How does an antibody grip a small helical surface where oily side chains lie among charged groups and exposed backbone? It must cover the nonpolar atoms without stranding polar ones away from water. Here that surface belongs to a helix-turn-helix domain protein from Capnocytophaga, and the binder is an antibody Fv.

Target: MKFLINIRKKRIEKGFSQEMMALELGISQSAYAKIENGKQKLPTRTLVRIAAILDTSIASLFDENVKDES

Starting design: VH: EVQLVQSGAEVKKPGASVKVSCKASGYTFTSHYMHWVRQAPGQGLEWIGYIFLRTGQTTYARKFQGRVTMTADTSTSTVYMELSSLRSEDTAVYYCARGEVGLGYVPDYWGQGTLVTVSS VL: DVQVTQSPSSLSASVGDRVTITCRSSQSFLPDFMKLVLSWYLHKPGKAPQLLIYETSTRASGVPDRFSGSGSGTDFTLTISSLQPEDFATYYCQQTVSKPFTFGQGTKVEIK

Predicted starting complex, target first:
Amino acid sequence: MKFLINIRKKRIEKGFSQEMMALELGISQSAYAKIENGKQKLPTRTLVRIAAILDTSIASLFDENVKDES
Amino acid sequence: EVQLVQSGAEVKKPGASVKVSCKASGYTFTSHYMHWVRQAPGQGLEWIGYIFLRTGQTTYARKFQGRVTMTADTSTSTVYMELSSLRSEDTAVYYCARGEVGLGYVPDYWGQGTLVTVSS
Amino acid sequence: DVQVTQSPSSLSASVGDRVTITCRSSQSFLPDFMKLVLSWYLHKPGKAPQLLIYETSTRASGVPDRFSGSGSGTDFTLTISSLQPEDFATYYCQQTVSKPFTFGQGTKVEIK
């Protein structure tokens, strides 16, 4: 759950819409929204691709304090 | 038929700068990363950093912070890496490598390499 | 920084041998995430490196079935089931879990 919050925060920081994320992932915007809101399971391979799109590390998405990595 | 074609070999003196180019073709240039990786003689592969071509955002390994600059020209699908204040230990083959977003940072296609020799 | 360390640093083998190379991460993360971010490369002198395996066990396009990868947690393995003449090269693992995206020191596979 916390990593979904971090995904959303990073997406907003980058100025990326859910539609843009969905396009890069090759899924519907509705499917992406469900994943980000916790209404659909996040496949582990999709998590790797989201981290790459957001230009961040997987480790930073699982940081409990949501602080910037140095 | 992804291709990454790098500029030719360079010979530099200590303290100079070098700018290596990497021209991409066969894919959508602006949707991916470009990594730079080097190999000094007798050594392994060393990651230098990347540029994310969608945003122009760069990330450099701490060892190179302050000496390396990566830039891109989207009109020519070309990435540049400039390394300044060269030392003899910077002698290496420098590779560009594409990071496909779908593969999550993984360098999948590599350029042919550019030998940079720094001699005193 | 996350380091990955390969073992052995070099080995000698004959055509037809089974070869195993190990890559060990200096840090553990949730085991499933290291699996997602561990890749293997083949590198011959004068050539560009070639991606062999990504996500621990997925072969890149055009890579022969004799190459396989496995592992979890901190321990990962590249296996060449029957070594061929073109497989004499240096092999590298790489992690992309945390920046900088470090490579192992390499394993040189030489003809016996």

Every verdict on binding below comes from assessing a modelled interface, so structures and outcomes alike are computed, not measured. Binder residues are marked HC (heavy chain) or LC (light chain), unmarked residues are the target's, and numbering is sequential along each chain. Each candidate is made from and compared with the working design, the best so far, which is initially the starting design.

What does HC Y50F + LC F33M do?

Result: The predicted effect is negative. HC Y50F removes the hydroxyl available to hydrogen-bond with target D55, while LC F33M replaces a ring lying against L47, I58 and F62 with a flexible chain. Either could matter, but the candidate cannot be placed reliably on the target.

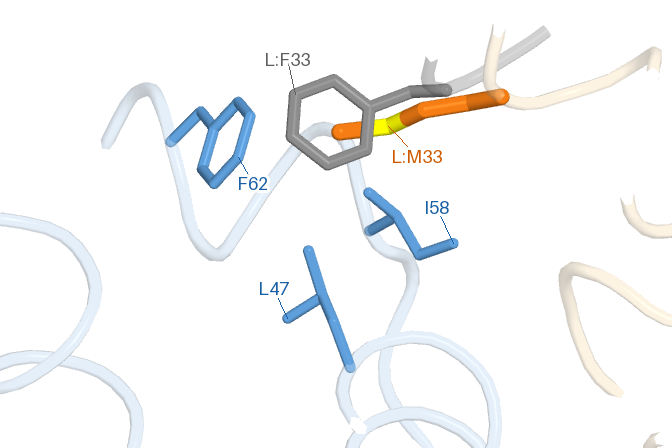
LC F33M beside target L47, I58 and F62, with the old side chain gray, the new one orange and the target's residues blue. Throughout, dashed lines are the polar contacts of just the one model drawn; the discussion ignores those that don't recur across predictions.

How does HC R54Y + HC Y105M compare?

Result: The predicted effect is neutral. HC 54 trades a salt bridge to E24 for nonpolar contact with F16 and M20. HC M105 still meets A52 and D55 but lacks the tyrosine's hydrogen bonds to the A51 and T56 backbone, and LC F29 leaves A59. The new packing may offset these losses.

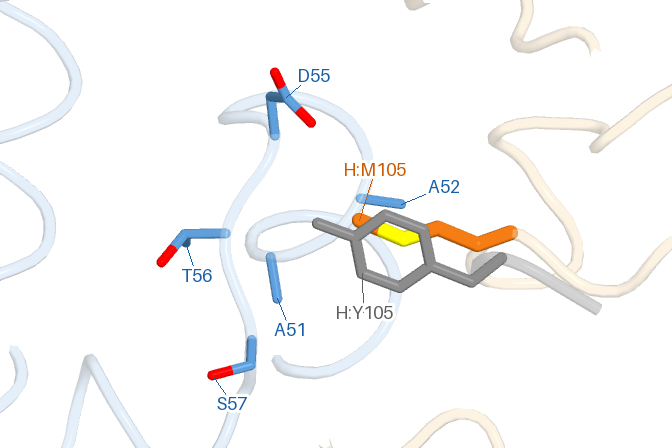
HC Y105M near target A51, A52, D55 and T56.

What follows from HC G104A + HC Y105I + LC L36H?

Result: A negative effect is predicted, with no dependable bound structure. Alanine adds a methyl near V48 and A52, isoleucine cannot reproduce the side-chain hydrogen bonds of HC Y105, and histidine brings polarity where LC L36 covered T44 and V48. Their individual costs are unknown.

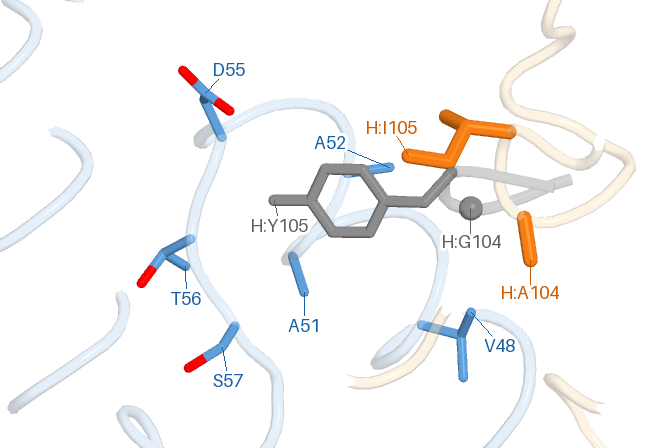
HC G104A + HC Y105I near target V48, A51, A52 and T56.

What about HC T55M + LC K99H?

Result: The prediction is essentially unchanged. HC M55 rests against F16, which threonine only grazed, while LC H99 gives up lysine's hydrogen bond to the D55 backbone and merely brushes S57. A gain and a loss may cancel.

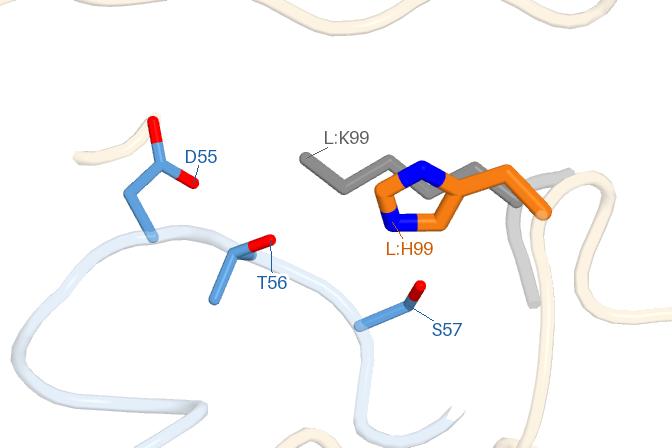
LC K99H beside target D55, T56 and S57.

How does HC Y50K + HC Y105G + LC L36Q fare?

Result: Its predicted effect is negative. Two tyrosines that hydrogen-bonded to D55 and nearby backbone disappear, and an amide replaces the leucine against T44 and V48. Losing so much packing surface is a plausible cause, though the new binding geometry is uncertain.

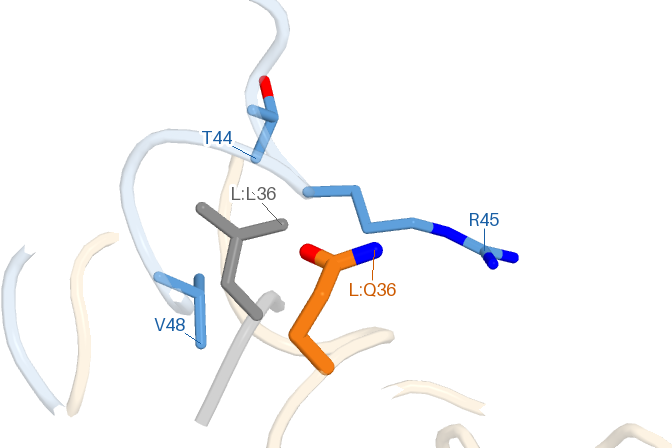
LC L36Q beside target T44, R45 and V48.

What happens with HC Y50T + HC F52N?

Result: Little net effect is predicted. HC T50 loses hold of D55, but HC N52 and HC Y33 both gain hydrogen bonds to it, and HC T59 meets E69. This suggests that the carboxylate accepts donors from several positions.

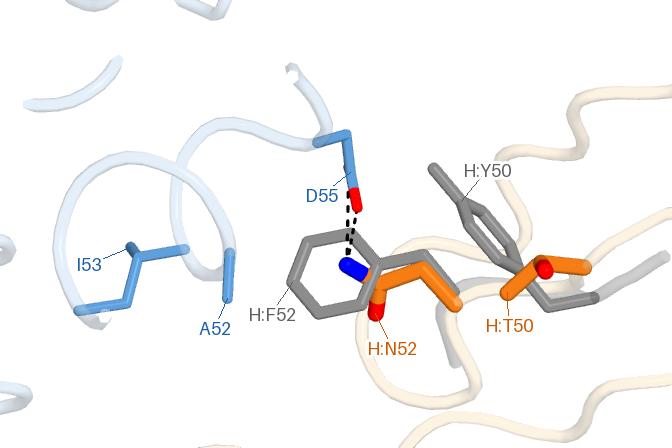
HC Y50T + HC F52N near target A52, I53 and D55.

Where does HC R54K + HC V101Q rank?

Result: It ranks about level, a neutral predicted effect. The binder shifts, and HC K54 touches L23 instead of pairing with E24. HC Q101 exchanges valine's contact with I53 for hydrogen bonds to the L23 and E24 backbone, while its own backbone bonds to R49. These polar links may compensate.

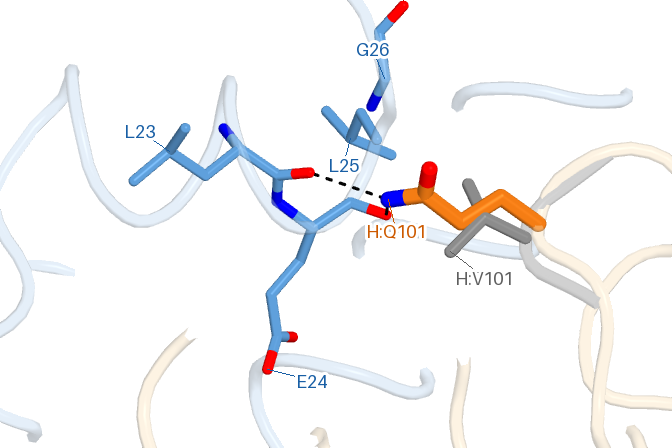
HC V101Q near target L23, E24 and L25, with the old binder laid onto the new pose.

What does HC G102W + LC P31L + LC K99Y do?

Result: The predicted effect is strongly positive, and this becomes the working design. Where glycine hardly reached R49, HC W102 lies against L25 and R49 and hydrogen-bonds to the arginine through its backbone. LC Y99 swaps the bond to the D55 backbone for packing against T56 and S57. LC 31 has no lasting target contact before or after. Elsewhere, HC V101 gains A52, LC F33 gains V48, and LC L30 takes over A59 from LC F29. Broader coverage probably helps, but no single mutation can be credited.

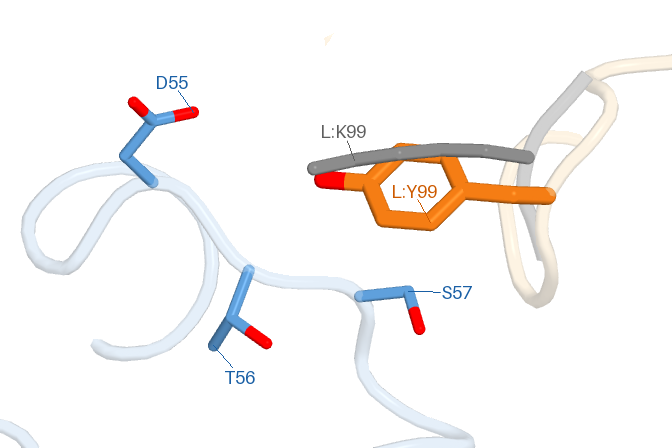
LC K99Y beside target D55, T56 and S57.

How does HC R54Y + HC Y105H compare?

Result: On balance, the predicted effect is neutral. HC Y54 again exchanges the E24 salt bridge for a place against F16 and M20. HC H105 keeps the contact with A52 and the bond to the T56 backbone, losing the one to A51, while LC V97 gains contact with I58. A smaller ring appears adequate here.

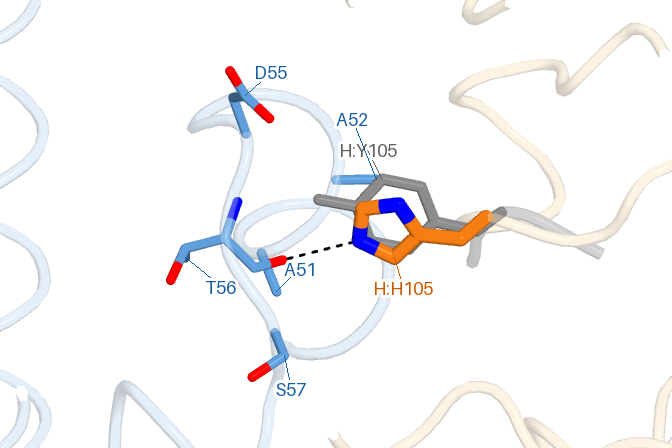
HC Y105H near target A51, A52 and T56.

What comes of LC V97Y + LC Y99S?

Result: A large negative effect is predicted, and no trustworthy complex emerges. LC V97 made backbone-to-backbone hydrogen bonds with I58 and A59, a close approach that a bulky tyrosine might disturb. Serine at LC 99 also removes the ring that covered T56 and S57.

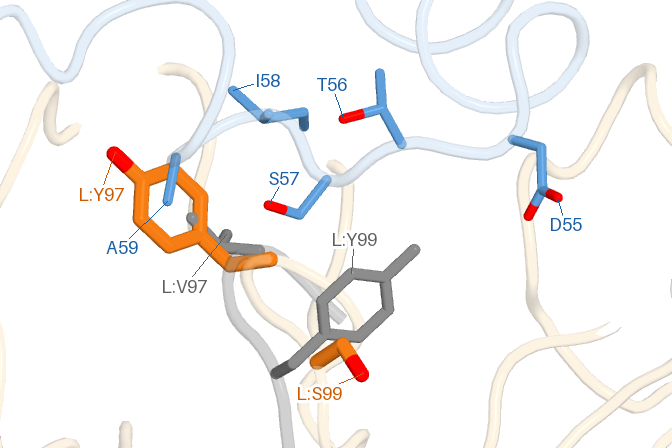
LC V97Y + LC Y99S along target T56, S57, I58 and A59.

What about HC W102M + HC Y105H?

Result: The predicted effect is positive, and both mutations enter the working design. HC M102 loses L25 but retains the packing and backbone hydrogen bond with R49. HC H105 again holds A52 and the T56 backbone, LC V97 gains I58, and HC R54 leaves M20. Methionine may fit the arginine's long side chain more comfortably, but the contacts do not clearly explain the gain.

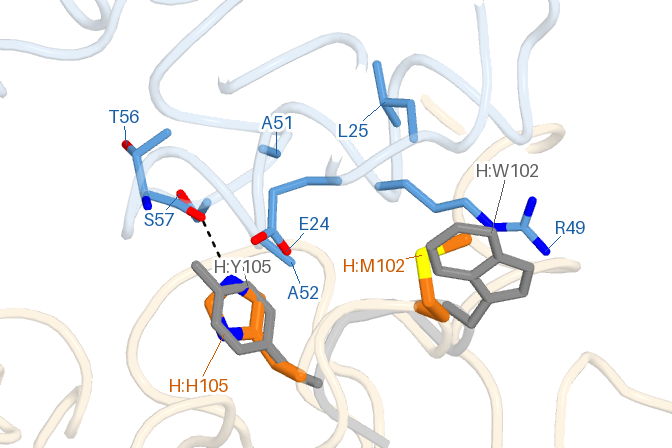
HC W102M + HC Y105H near target L25, R49, A52 and T56.

How does LC F33L + LC Y99D fare?

Result: Its predicted effect is strongly negative. LC L33 keeps I58 and F62 but loses T44 and L47, and LC D99 lets go of T56 and S57. Despite some new contacts elsewhere, LC L30 also leaves A59 and F62. Thinner nonpolar coverage is a likely cost, and aspartate may be unwelcome near acidic D55.

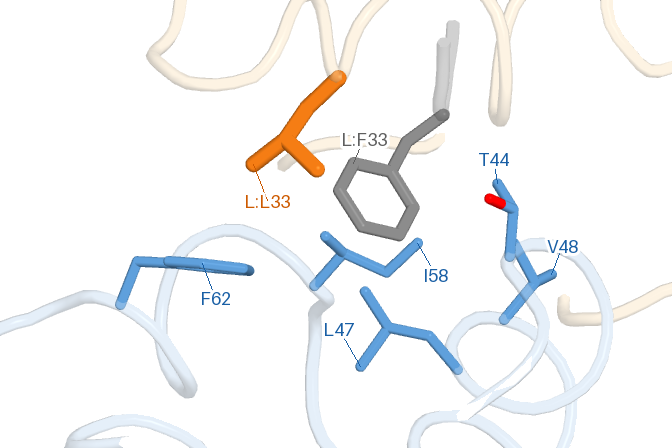
LC F33L among target T44, L47, I58 and F62.

What happens with HC G104Y + LC L36V?

Result: The effect is predicted to be large and negative. HC Y104 adds packing against V48 and R49 and a hydrogen bond to R49, yet HC H105 loses its bond to the T56 backbone. The shorter LC V36 keeps T44 and V48 but misses R45. The added ring may displace its neighbour, so new contacts need not mean a better fit.

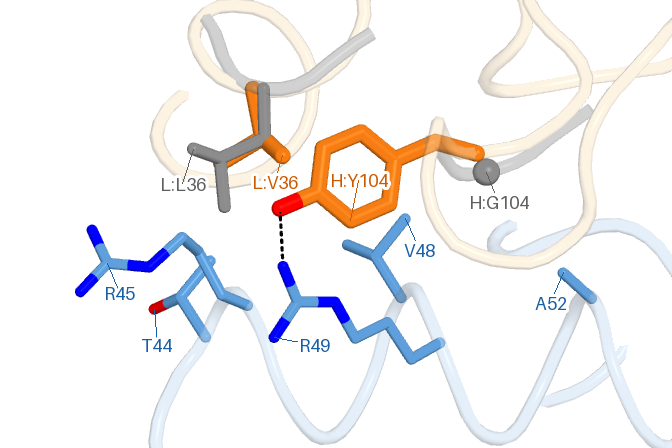
HC G104Y + LC L36V near target T44, R45, V48 and R49.

What does LC L30V + LC E55Q + LC Y99H do?

Result: This combination has a strongly negative predicted effect. LC V30 falls short of A59 and F62, uncharged LC Q55 forfeits the salt bridge to R45, and LC H99 only skims T56 and S57. LC L36 also loses R45. These losses probably add up.

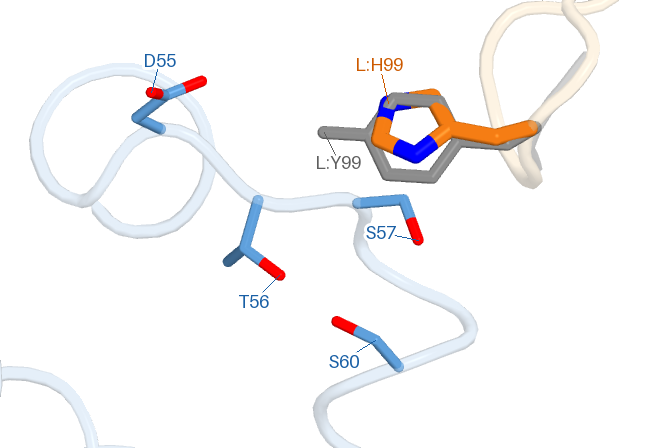
LC Y99H beside target D55, T56 and S57.

Where does HC F52Y + HC M102V + LC L36F rank?

Result: With a neutral predicted effect, it leaves the working design in place. HC Y52 keeps D55 and adds packing and a hydrogen bond to the backbone at I53. HC V102 retains only its backbone bond to R49, and LC F36 holds T44 and R45 but not V48. Gains and losses appear balanced.

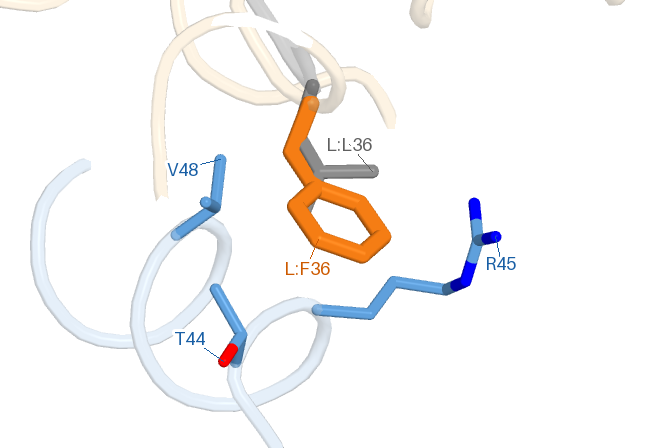
LC L36F beside target T44, R45 and V48.

What follows from HC T59N + LC L30M?

Result: A strongly negative effect is predicted. HC 59 loses a faint touch on D55, HC Y33 stops resting against that residue, and LC 30 moves from A59 to I58 while keeping F62. These modest changes do not explain so large a drop.

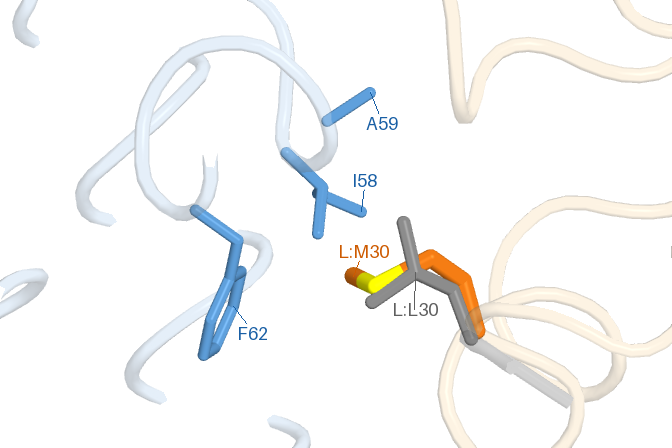
LC L30M near target I58, A59 and F62.

How does HC H105K + LC F33I compare?

Result: The predicted effect is positive, and the pair is carried forward. HC K105 preserves histidine's contact with A52 and its bond to the T56 backbone. LC I33 keeps T44, L47, I58 and F62 and adds V48, suggesting that its branched shape suits this patch. LC L31 now reaches F62, LC Y99 meets D68, and HC Q65 bonds to the S70 backbone, though a few contacts lapse, including the bond from HC Q57 to K14. Either mutation, or both, may be responsible.

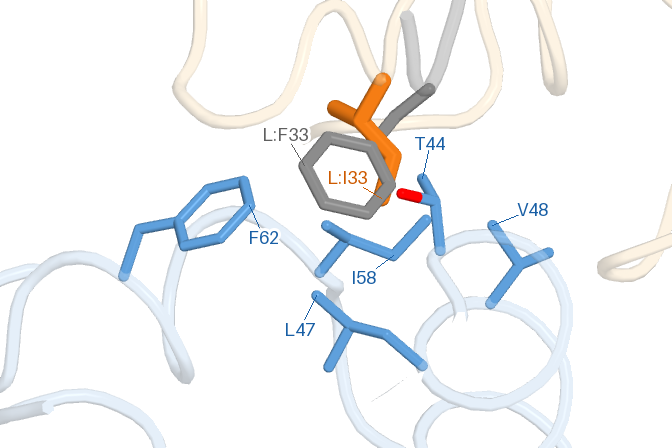
LC F33I among target T44, L47, V48, I58 and F62.

What happens with LC F29L + LC L36T?

Result: The predicted effect is strongly negative. LC F29 covered A59 and F62, and LC L36 spanned T44, R45 and V48. Smaller replacements may leave both patches poorly filled, although the modelled complex is too uncertain to show this.

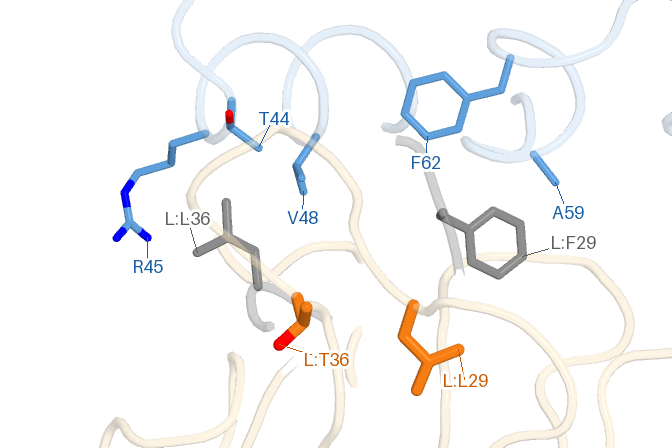
LC F29L + LC L36T near target T44, R45, V48, A59 and F62, with the candidate laid onto the earlier design's pose.

The best design overall carries HC G102M + HC Y105K + LC P31L + LC F33I + LC K99Y relative to the start. It ranks far above the start in predicted binding, and its interface is modelled with confidence.

Final design: VH: EVQLVQSGAEVKKPGASVKVSCKASGYTFTSHYMHWVRQAPGQGLEWIGYIFLRTGQTTYARKFQGRVTMTADTSTSTVYMELSSLRSEDTAVYYCARGEVMLGKVPDYWGQGTLVTVSS VL: DVQVTQSPSSLSASVGDRVTITCRSSQSFLLDIMKLVLSWYLHKPGKAPQLLIYETSTRASGVPDRFSGSGSGTDFTLTISSLQPEDFATYYCQQTVSYPFTFGQGTKVEIK

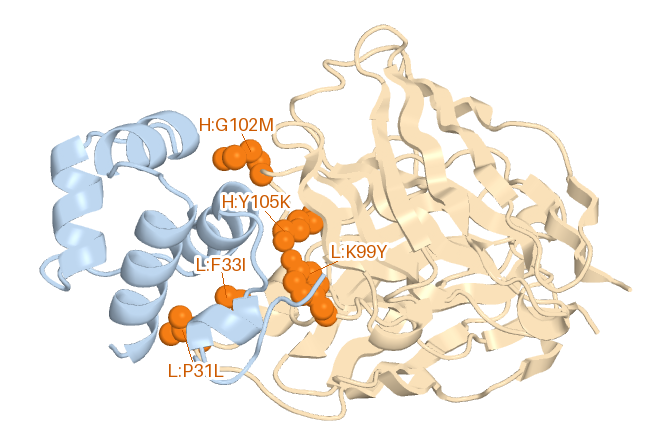
The whole final complex, with the target pale blue, the binder pale orange and side chains that differ from the start as orange spheres.

The predictions favor hydrophobic side chains over the target's L47, V48, I58, A59 and F62, supplied by LC F29, LC L30, LC L31, LC I33 and LC L36. Alongside, they favor LC Y99 against T56 and S57, with compact LC V97 pairing backbones at I58 and A59. HC M102 covers R49, and HC 105 suits a side chain that lies against A52 and donates a hydrogen bond to the T56 backbone, as tyrosine, histidine and lysine do. Target D55 takes hydrogen-bond donors such as HC Y50, and R45 pairs with acidic LC E55, whereas the salt bridge from HC R54 to E24 appears replaceable.

Because the mutations come in groups, the warnings are inferences. The predictions disfavor candidates that make LC 36 smaller or polar, replace LC F29, LC L30 or LC Y99, remove the charge at LC 55, or put a bulky ring at HC 104 or LC 97.